Client: The target is a C-type lysozyme inhibitor domain-containing protein from Deinococcus.

Target sequence: MNKCRAALLLALGFASPASAGGGGGLHARYVCAGNIRIQATYAGPHARVVVGGRVLEMNQAASGSGARYVGAGYTWWINGRTAELYRGESLGAITSLHQCQEG

Starting minibinder: MSEEEIKELFKEFLKVLREKGFEAEEQEGLEPSELVIAVTVGDKEVFINLDVDKNILTLITETGEEIEYNISSKEAAIEKLRSFIKAVEKAQ

Predicted complex (target, then binder):
């Protein structure tokens, strides 16, 4: 039922489970070249990344430095206060889309 | 709605948000068909995505929750936008 789902913000159930895991974890905002805005919420090996009016659900993958998250055909790679979004999930087959700084 | 009509709706969204005093900025979509606005509501950022190919309005909360609607009319879409922003304001 559309009105029930919309009015319920039916997501109520999904938001609550995230709270049980620590209230959505650590939240960070990024500003990228071209005034692109990205938000990320980190919880354990999971990252929820909001970019381009889309929500990317990503999981941590192996990395030599920083933290690399992959999902939905993208890579989100953070290193200290810097971060970069790439199209593609496999090392050696990724293309840079946005270069970002936390802030 | 046609692509042209959705592009006009996008401009109306910006107008409505700015008339209410919100900081609203166009953002590059991940796909060419996606028209995106970042809106600052108090100390929170929310996002709006109009997909001209799929005819879908997506509203994204500060916590990354998605709410999707098929776009039935310009008036209906604007009402969804107004209700969404009002809800974000109340959550502050």
């Amino acid at each position: 039922m559309n009105k029930c789902r919309a009015a319920l913000l039916l997501a109520l159930g999904f938001a609550s489970p995230a709270s049980a895991g620590g209230g959505g974890g650590l939240h960070a905002r990024y500003v990228c070249a071209g005034n692109i805005r990205i938000q990320a919420t980190y919880a354990g090996p999971h990252a929820r990344v909001v970019v381009g009016g889309r929500v990317l659900e990503m999981n941590q993958a192996a990395s030599g430095s920083g933290a690399r998250y992959v999902g939905a055909g993208y890579t989100w790679w953070i290193n200290g206060r810097t971060a970069e979004l790439y199209r593609g999930e496999s090392l050696g087959a990724i293309t840079s889309l946005h270069q970002c700084q936390e802030g | 709605m046609s692509e042209e009509e959705i592009k006009e709706l996008f401009k109306e969204f910006l107008k409505v948000l700015r008339e209410k005093g919100f900081e609203a900025e166009e953002q590059e979509g991940l796909e060419p068909s996606e028209l995106v606005i970042a809106v600052t509501v108090g100390d929170k950022e929310v996002f709006i995505n109009l997909d001209v190919d799929k005819n879908i309005l997506t509203l994204i909360t500060e916590t990354g929750e998605e709410i999707e609607y098929n776009i039935s009319s310009k008036e209906a879409a604007i009402e969804k936008l107004r209700s969404f922003i009002k809800a974000v304001e109340k959550a502050q």

Consultant: All structures here are computed models, and the binding outcomes drawn from them are predictions, not measurements.

Client: The first trial makes the binder loop replacements Q27Y and L30F. Q27 hydrogen-bonds to the target backbone at N35 and R37, while L30 rests against target V51, R54 and Y74. What happens?

Consultant: The pair ranks worse, so the starting design remains the template, the best design so far. Both rings make contact, but position 27 loses its hydrogen bonds and position 30 its backbone bond to target R87. Those losses may be the cost, though neither replacement is isolated.

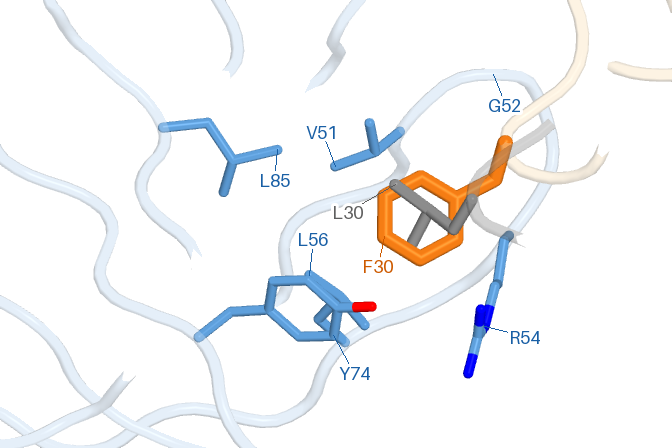
L30F near target V51, R54 and Y74, with the old side chain gray, the new one orange and target residues blue. Dashes in these pictures mark polar contacts in a single prediction; some don't hold up in repeat predictions, and the text doesn't count them.

Client: What about V36S with F47Y? On the binder's strands, V36 lies against target G52 and G53, and F47 against target R37, Q39 and V50.

Consultant: Predicted binding is essentially unchanged, and the template stays. The binder shifts, with Y47 covering the two glycines that the small serine largely vacates, which may compensate.

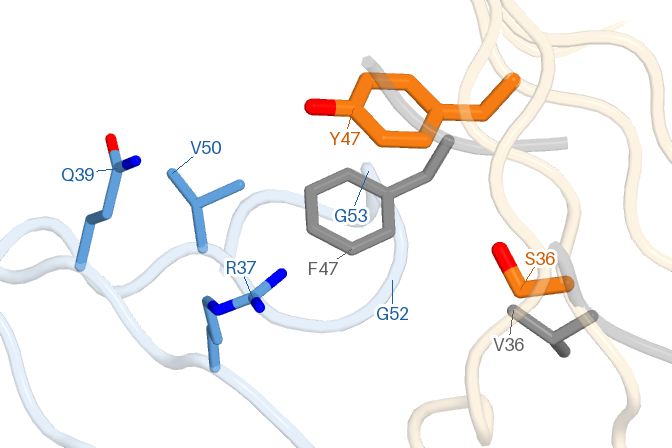
F47Y and V36S with target R37, Q39, V50, G52 and G53.

Client: Next are the loop replacements E25H and E28M. E25 hydrogen-bonds to target N35 and forms a salt bridge with target R37; E28 only grazes target I36, G52 and H98.

Consultant: The modelled interaction gets weaker. H25 hydrogen-bonds to target R37 and M28 meets target I36, which perhaps cannot make up for the lost salt bridge and asparagine contact.

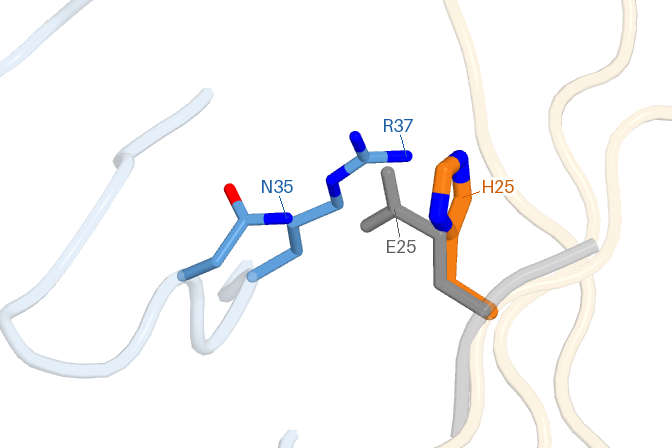
E25H beside target N35 and R37.

Client: And E62L with E66R? E62, in a loop, brushes target H27 and Q39, while E66, on the fourth strand, leans on target V55.

Consultant: Together they are predicted to be harmless, but are not kept. L62 finds no lasting partner and R66 hardly reaches the valine. A new backbone hydrogen bond from binder G64 to target R48 may help offset the losses.

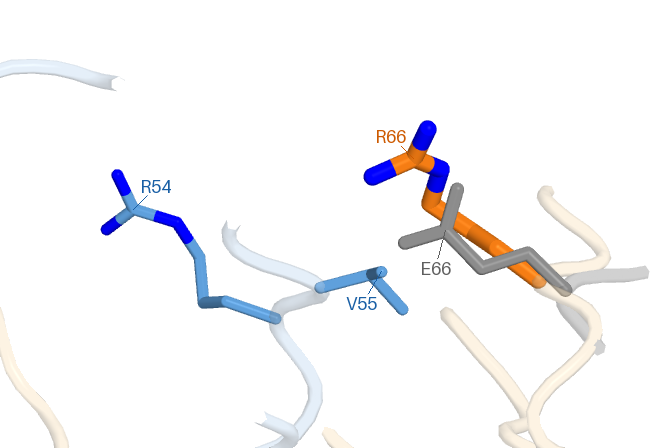
E66R beside target R54 and V55.

Client: How does E62A fare alone, given that glutamate's slight contact?

Consultant: It underperforms in silico. Alanine has no steady contact, and binder Q27 loses its bonds to the target backbone. The local contacts do not explain this.

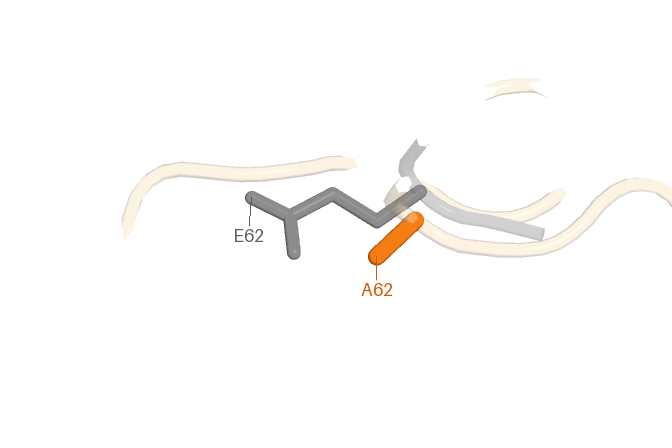
E62A, with the old binder overlaid on the new pose.

Client: What does F47Y do alone, at the ring touching target R37, Q39 and V50?

Consultant: Predicted binding is reduced. Tyrosine keeps target V50 and gains G53, but leaves R37 and Q39. Its hydroxyl may fit poorly where phenylalanine sits, and the earlier V36S may have given it room to relocate.

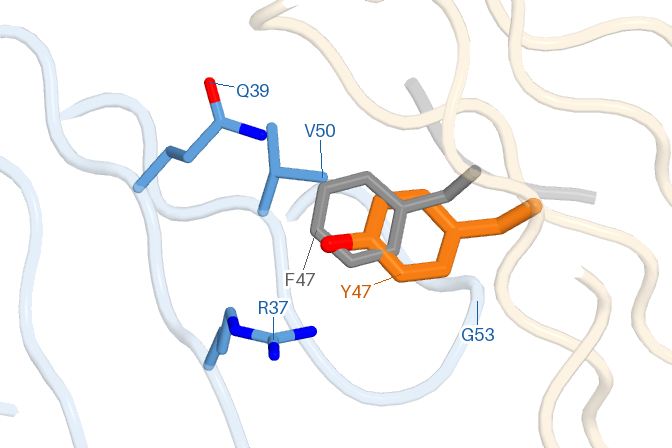
F47Y among target R37, Q39, V50 and G53.

Client: Now L30Y with N49H. L30 sits on target V51, R54 and Y74, and N49, on the second strand, hydrogen-bonds to the backbone of target G53.

Consultant: This ranks far worse. Y30 reaches further, to target L85 and H98, and H49 bonds to the backbone of target G52. However, the binder shifts and its Q27 loses its hydrogen bonds, suggesting that the bulkier pair displaces useful contacts.

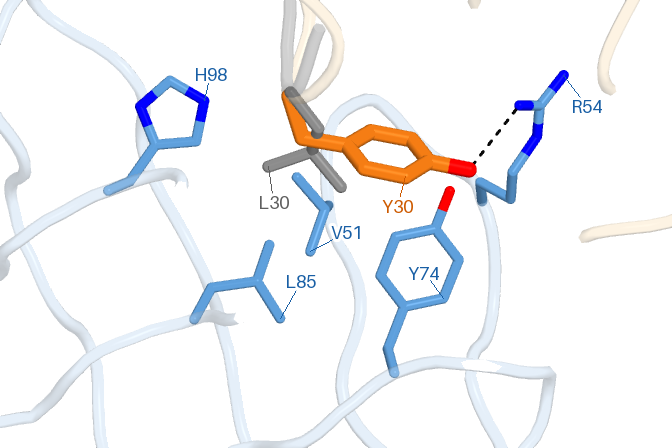
L30Y near target V51, R54, Y74, L85 and H98, with the old binder overlaid on the new pose.

Client: What about E25Q, at the glutamate pairing with target N35 and R37?

Consultant: It ranks about level and is not adopted. Glutamine hydrogen-bonds to both partners, while binder E23 takes over the salt bridge, which may make the charge at position 25 dispensable.

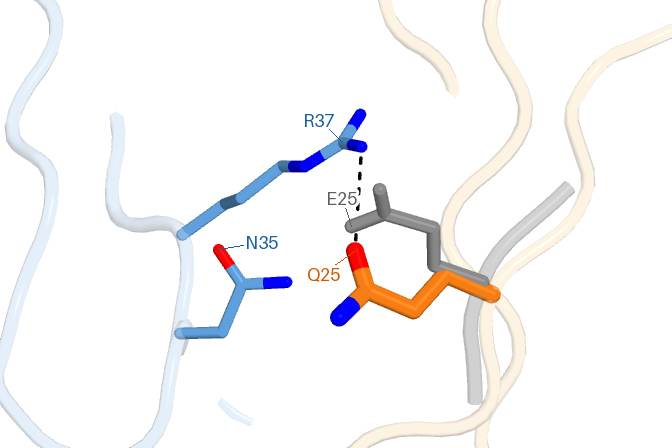
E25Q beside target N35 and R37.

Client: V36I enlarges the side chain facing target G52 and G53. How does it do?

Consultant: It is predicted to be harmful. Isoleucine still touches both glycines, but binder I60 comes away from target V50, R54 and V55. Glycines allow a close approach, so the added bulk may prop the surfaces apart.

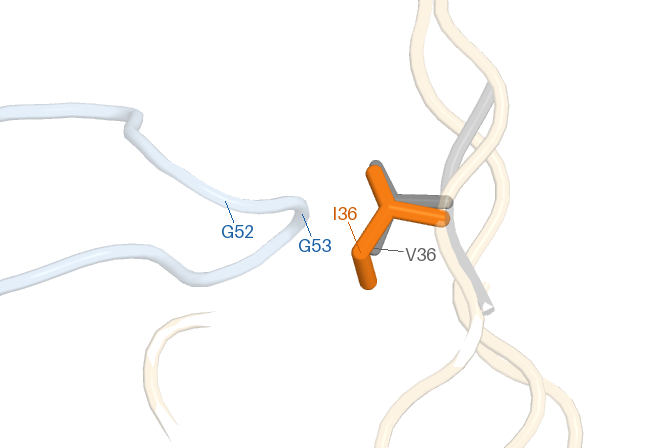
V36I against target G52 and G53.

Client: And V36M with I60L? V36 faces those glycines, and I60, on the third strand, contacts target V50, G53, R54 and V55.

Consultant: The modelled interaction gets much weaker. L60 retains the same partners, but M36 keeps only target G52, and binder Q27 and F47 each lose a contact with target R37. Altered shape may disturb the fit, though either replacement could be responsible.

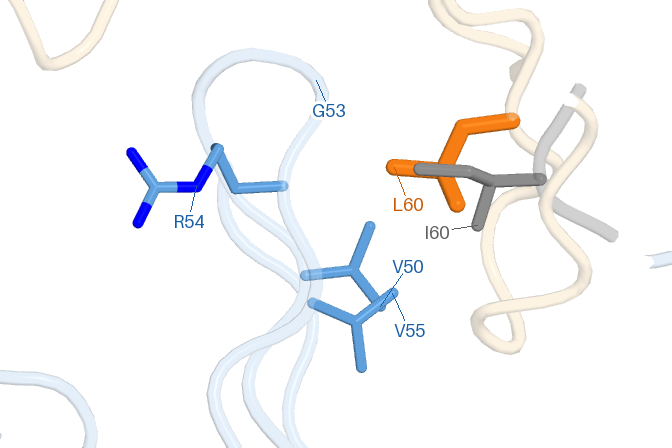
I60L with target V50, G53, R54 and V55.

Client: Next is Q27N with E62L. Q27 bonds to the backbone of target N35 and R37; E62 skims target H27 and Q39.

Consultant: The design ranks worse. N27 scarcely reaches target N35, and L62 has no stable contact. Asparagine keeps the amide but is a carbon shorter, so insufficient reach is a plausible cause.

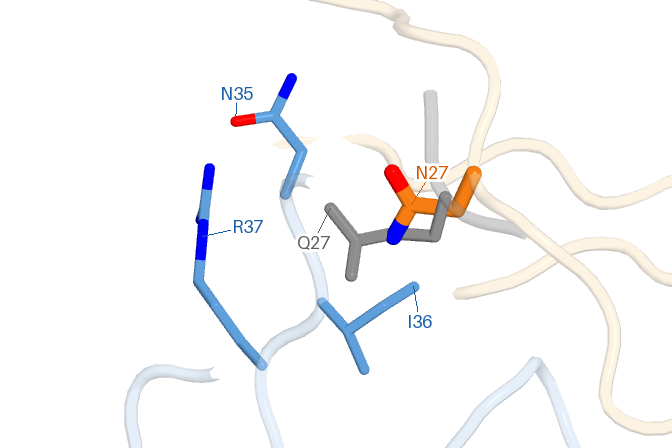
Q27N near target N35, I36 and R37.

Client: What of E25R with D43S? E25 pairs with target N35 and R37, and the loop residue D43 makes a backbone hydrogen bond to target R29.

Consultant: Predicted binding drops. R25 puts a positive charge near target R37, and S43 loses its contact. Repulsion on this arginine-rich surface probably contributes.

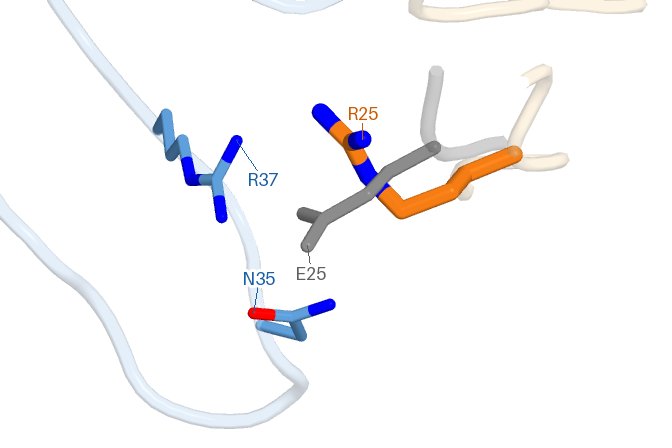
E25R beside target N35 and R37.

Client: E62K reverses the charge that lightly touches target H27 and Q39. What follows?

Consultant: It underperforms the template in silico. Lysine settles on no partner, and binder Q27 loses contact with target R37. A positive charge may suit this basic face poorly, but alanine also ranks worse, so losing glutamate may matter in itself.

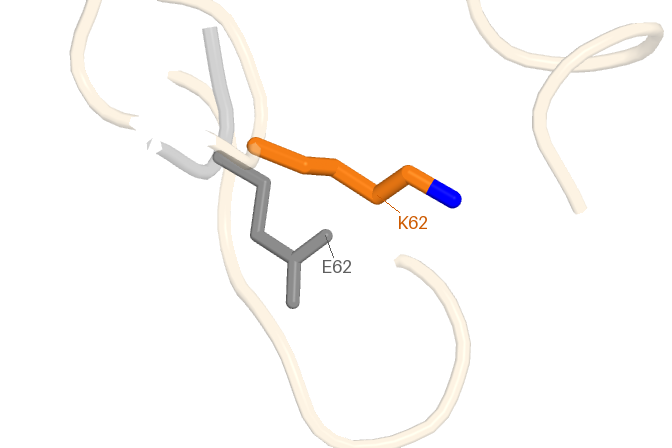
E62K, with the old binder superimposed on the new pose.

Client: How about A38Y with E65M? A38, on the first strand, just reaches target R37; E65, on the fourth, has no steady contact.

Consultant: Predicted binding is improved, and this becomes the template. Y38 lies against target R37 and hydrogen-bonds to it, while M65 stays unengaged. An aromatic ring with a hydroxyl suits arginine's flat, polar end, making tyrosine the likelier contributor, although it is not tested alone.

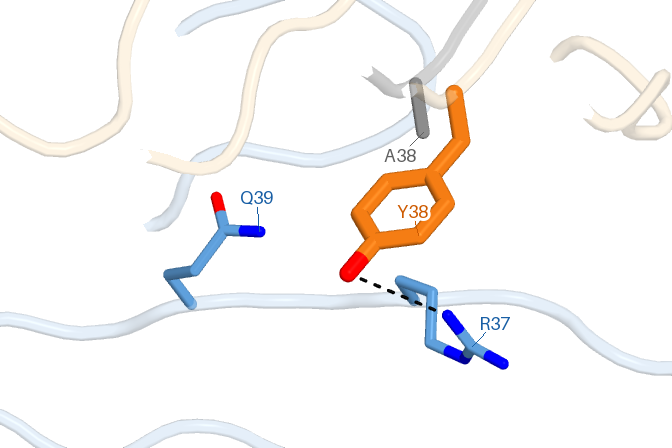
A38Y near target R37 and Q39.

Client: Now L30Y with N49M. L30 rests on target V51, R54 and Y74; in this template N49 bonds to the backbone of target G52 and touches G53.

Consultant: The pair is predicted to be very harmful. Y30 gains target H98 but loses the backbone bond to target R87, and M49, lacking a hydrogen-bond donor on its side chain, only brushes the glycines. Both L30Y trials fare badly, suggesting that tyrosine is too large, but both also alter position 49.

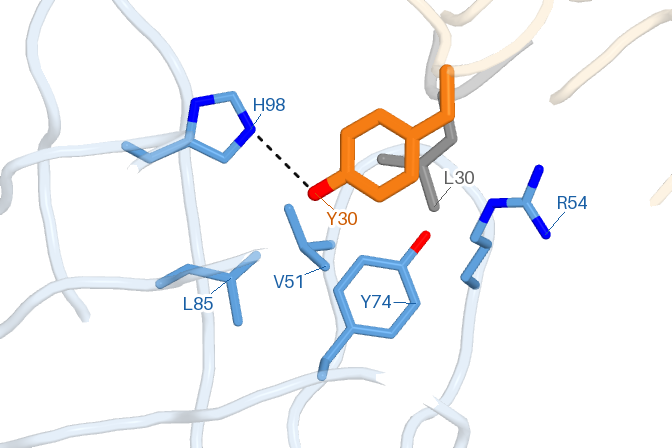
L30Y among target V51, R54, Y74, L85 and H98.

Client: What does K44M do? That second-strand lysine makes marginal contact with target R29.

Consultant: It outperforms the template in silico and is carried forward. M44 has no steady contact, but removing a positive charge near the arginine may ease repulsion. Binder E66 and E68 also gain backbone bonds to target R5 and K3, of uncertain importance.

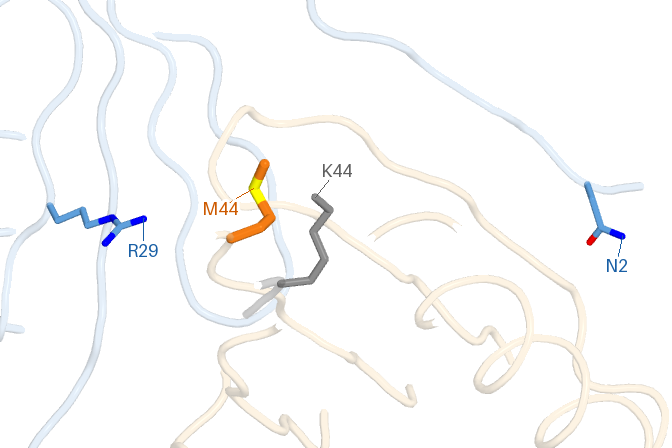
K44M near target N2 and R29.

Client: And N70M? On the fourth strand, N70 has a backbone hydrogen bond to target N2.

Consultant: The modelled interaction holds about steady, so the template keeps N70. That bond disappears, along with those to target K3 and R5, suggesting that the target's N-terminal stretch contributes little.

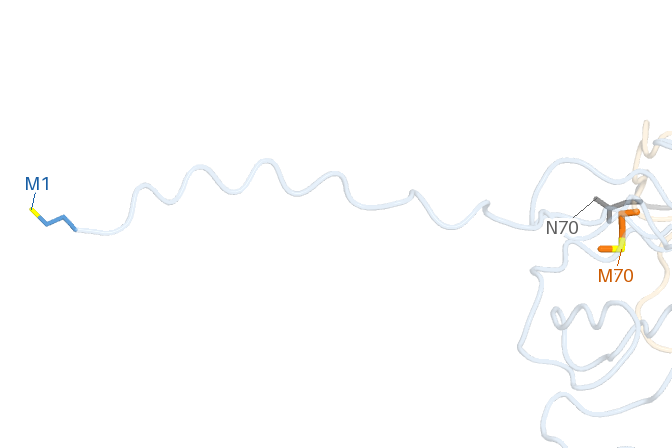
N70M beside target M1.

Client: Next come E34D and N49R. E34, on the first strand, forms a salt bridge with target R54; N49 bonds to the backbone of target G52 and touches G53.

Consultant: This ranks better, and both join the template. D34 keeps the salt bridge, while R49 bonds to the backbone of target G53 and lies along target R54. The aspartate may offset the repulsion between these arginines, but the two replacements' effects cannot be separated.

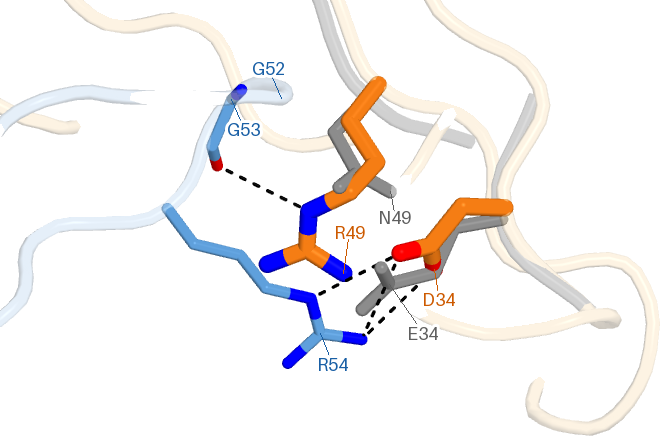
N49R and E34D with target G52, G53 and R54.

Client: What does E62A do in this template, where E62 hydrogen-bonds to target H27, forms a salt bridge with target R29 and touches target Q39?

Consultant: Predicted binding is reduced, so E62 stays. Alanine retains only the glutamine contact, and binder Y38 loses its hydrogen bond to target R37. Here the missing polar interactions offer a plausible explanation.

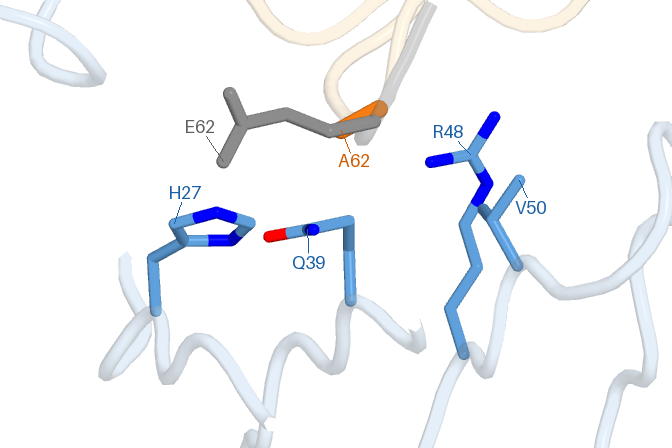
E62A near target H27, Q39, R48 and V50, with the old binder overlaid on the new pose.

Client: Which design is best overall?

Consultant: The one carrying E34D, A38Y, K44M, N49R and E65M. It ranks far better than the start, and its interface is predicted with confidence.

Final sequence: MSEEEIKELFKEFLKVLREKGFEAEEQEGLEPSDLVIYVTVGDMEVFIRLDVDKNILTLITETGMEIEYNISSKEAAIEKLRSFIKAVEKAQ

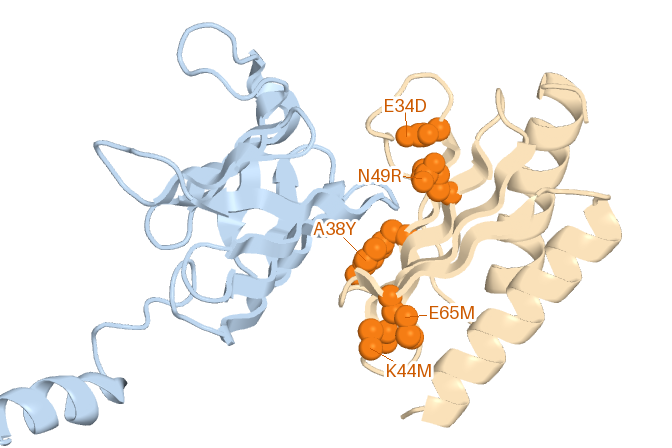
The final complex, with the target pale blue, the binder pale orange and side chains that differ from the start as orange spheres.

Client: So what does this target want from a binder?

Consultant: The predictions favor closely fitting hydrophobic side chains: leucine at binder position 30 against target V51 and Y74, and valine at 36, phenylalanine at 47 and isoleucine at 60 over the target's V50 to V55 stretch. They also favor donors that reach the target backbone, namely glutamine at 27 and arginine at 49, the latter tested only with aspartate at 34.

The target's arginines appear best served by acidic or aromatic partners: binder D34 for R54, E31 for R87, E45 and E62 for R29, and Y38 for R37. Binder position 25 accepts glutamate or glutamine, and methionine is preferred to lysine at 44.

The predictions discourage lysine at 62 and extra bulk at 36. With less certainty, because the replacements come in pairs, they also discourage arginine at 25, a shorter side chain at 27, and aromatic rings at 27 or 30.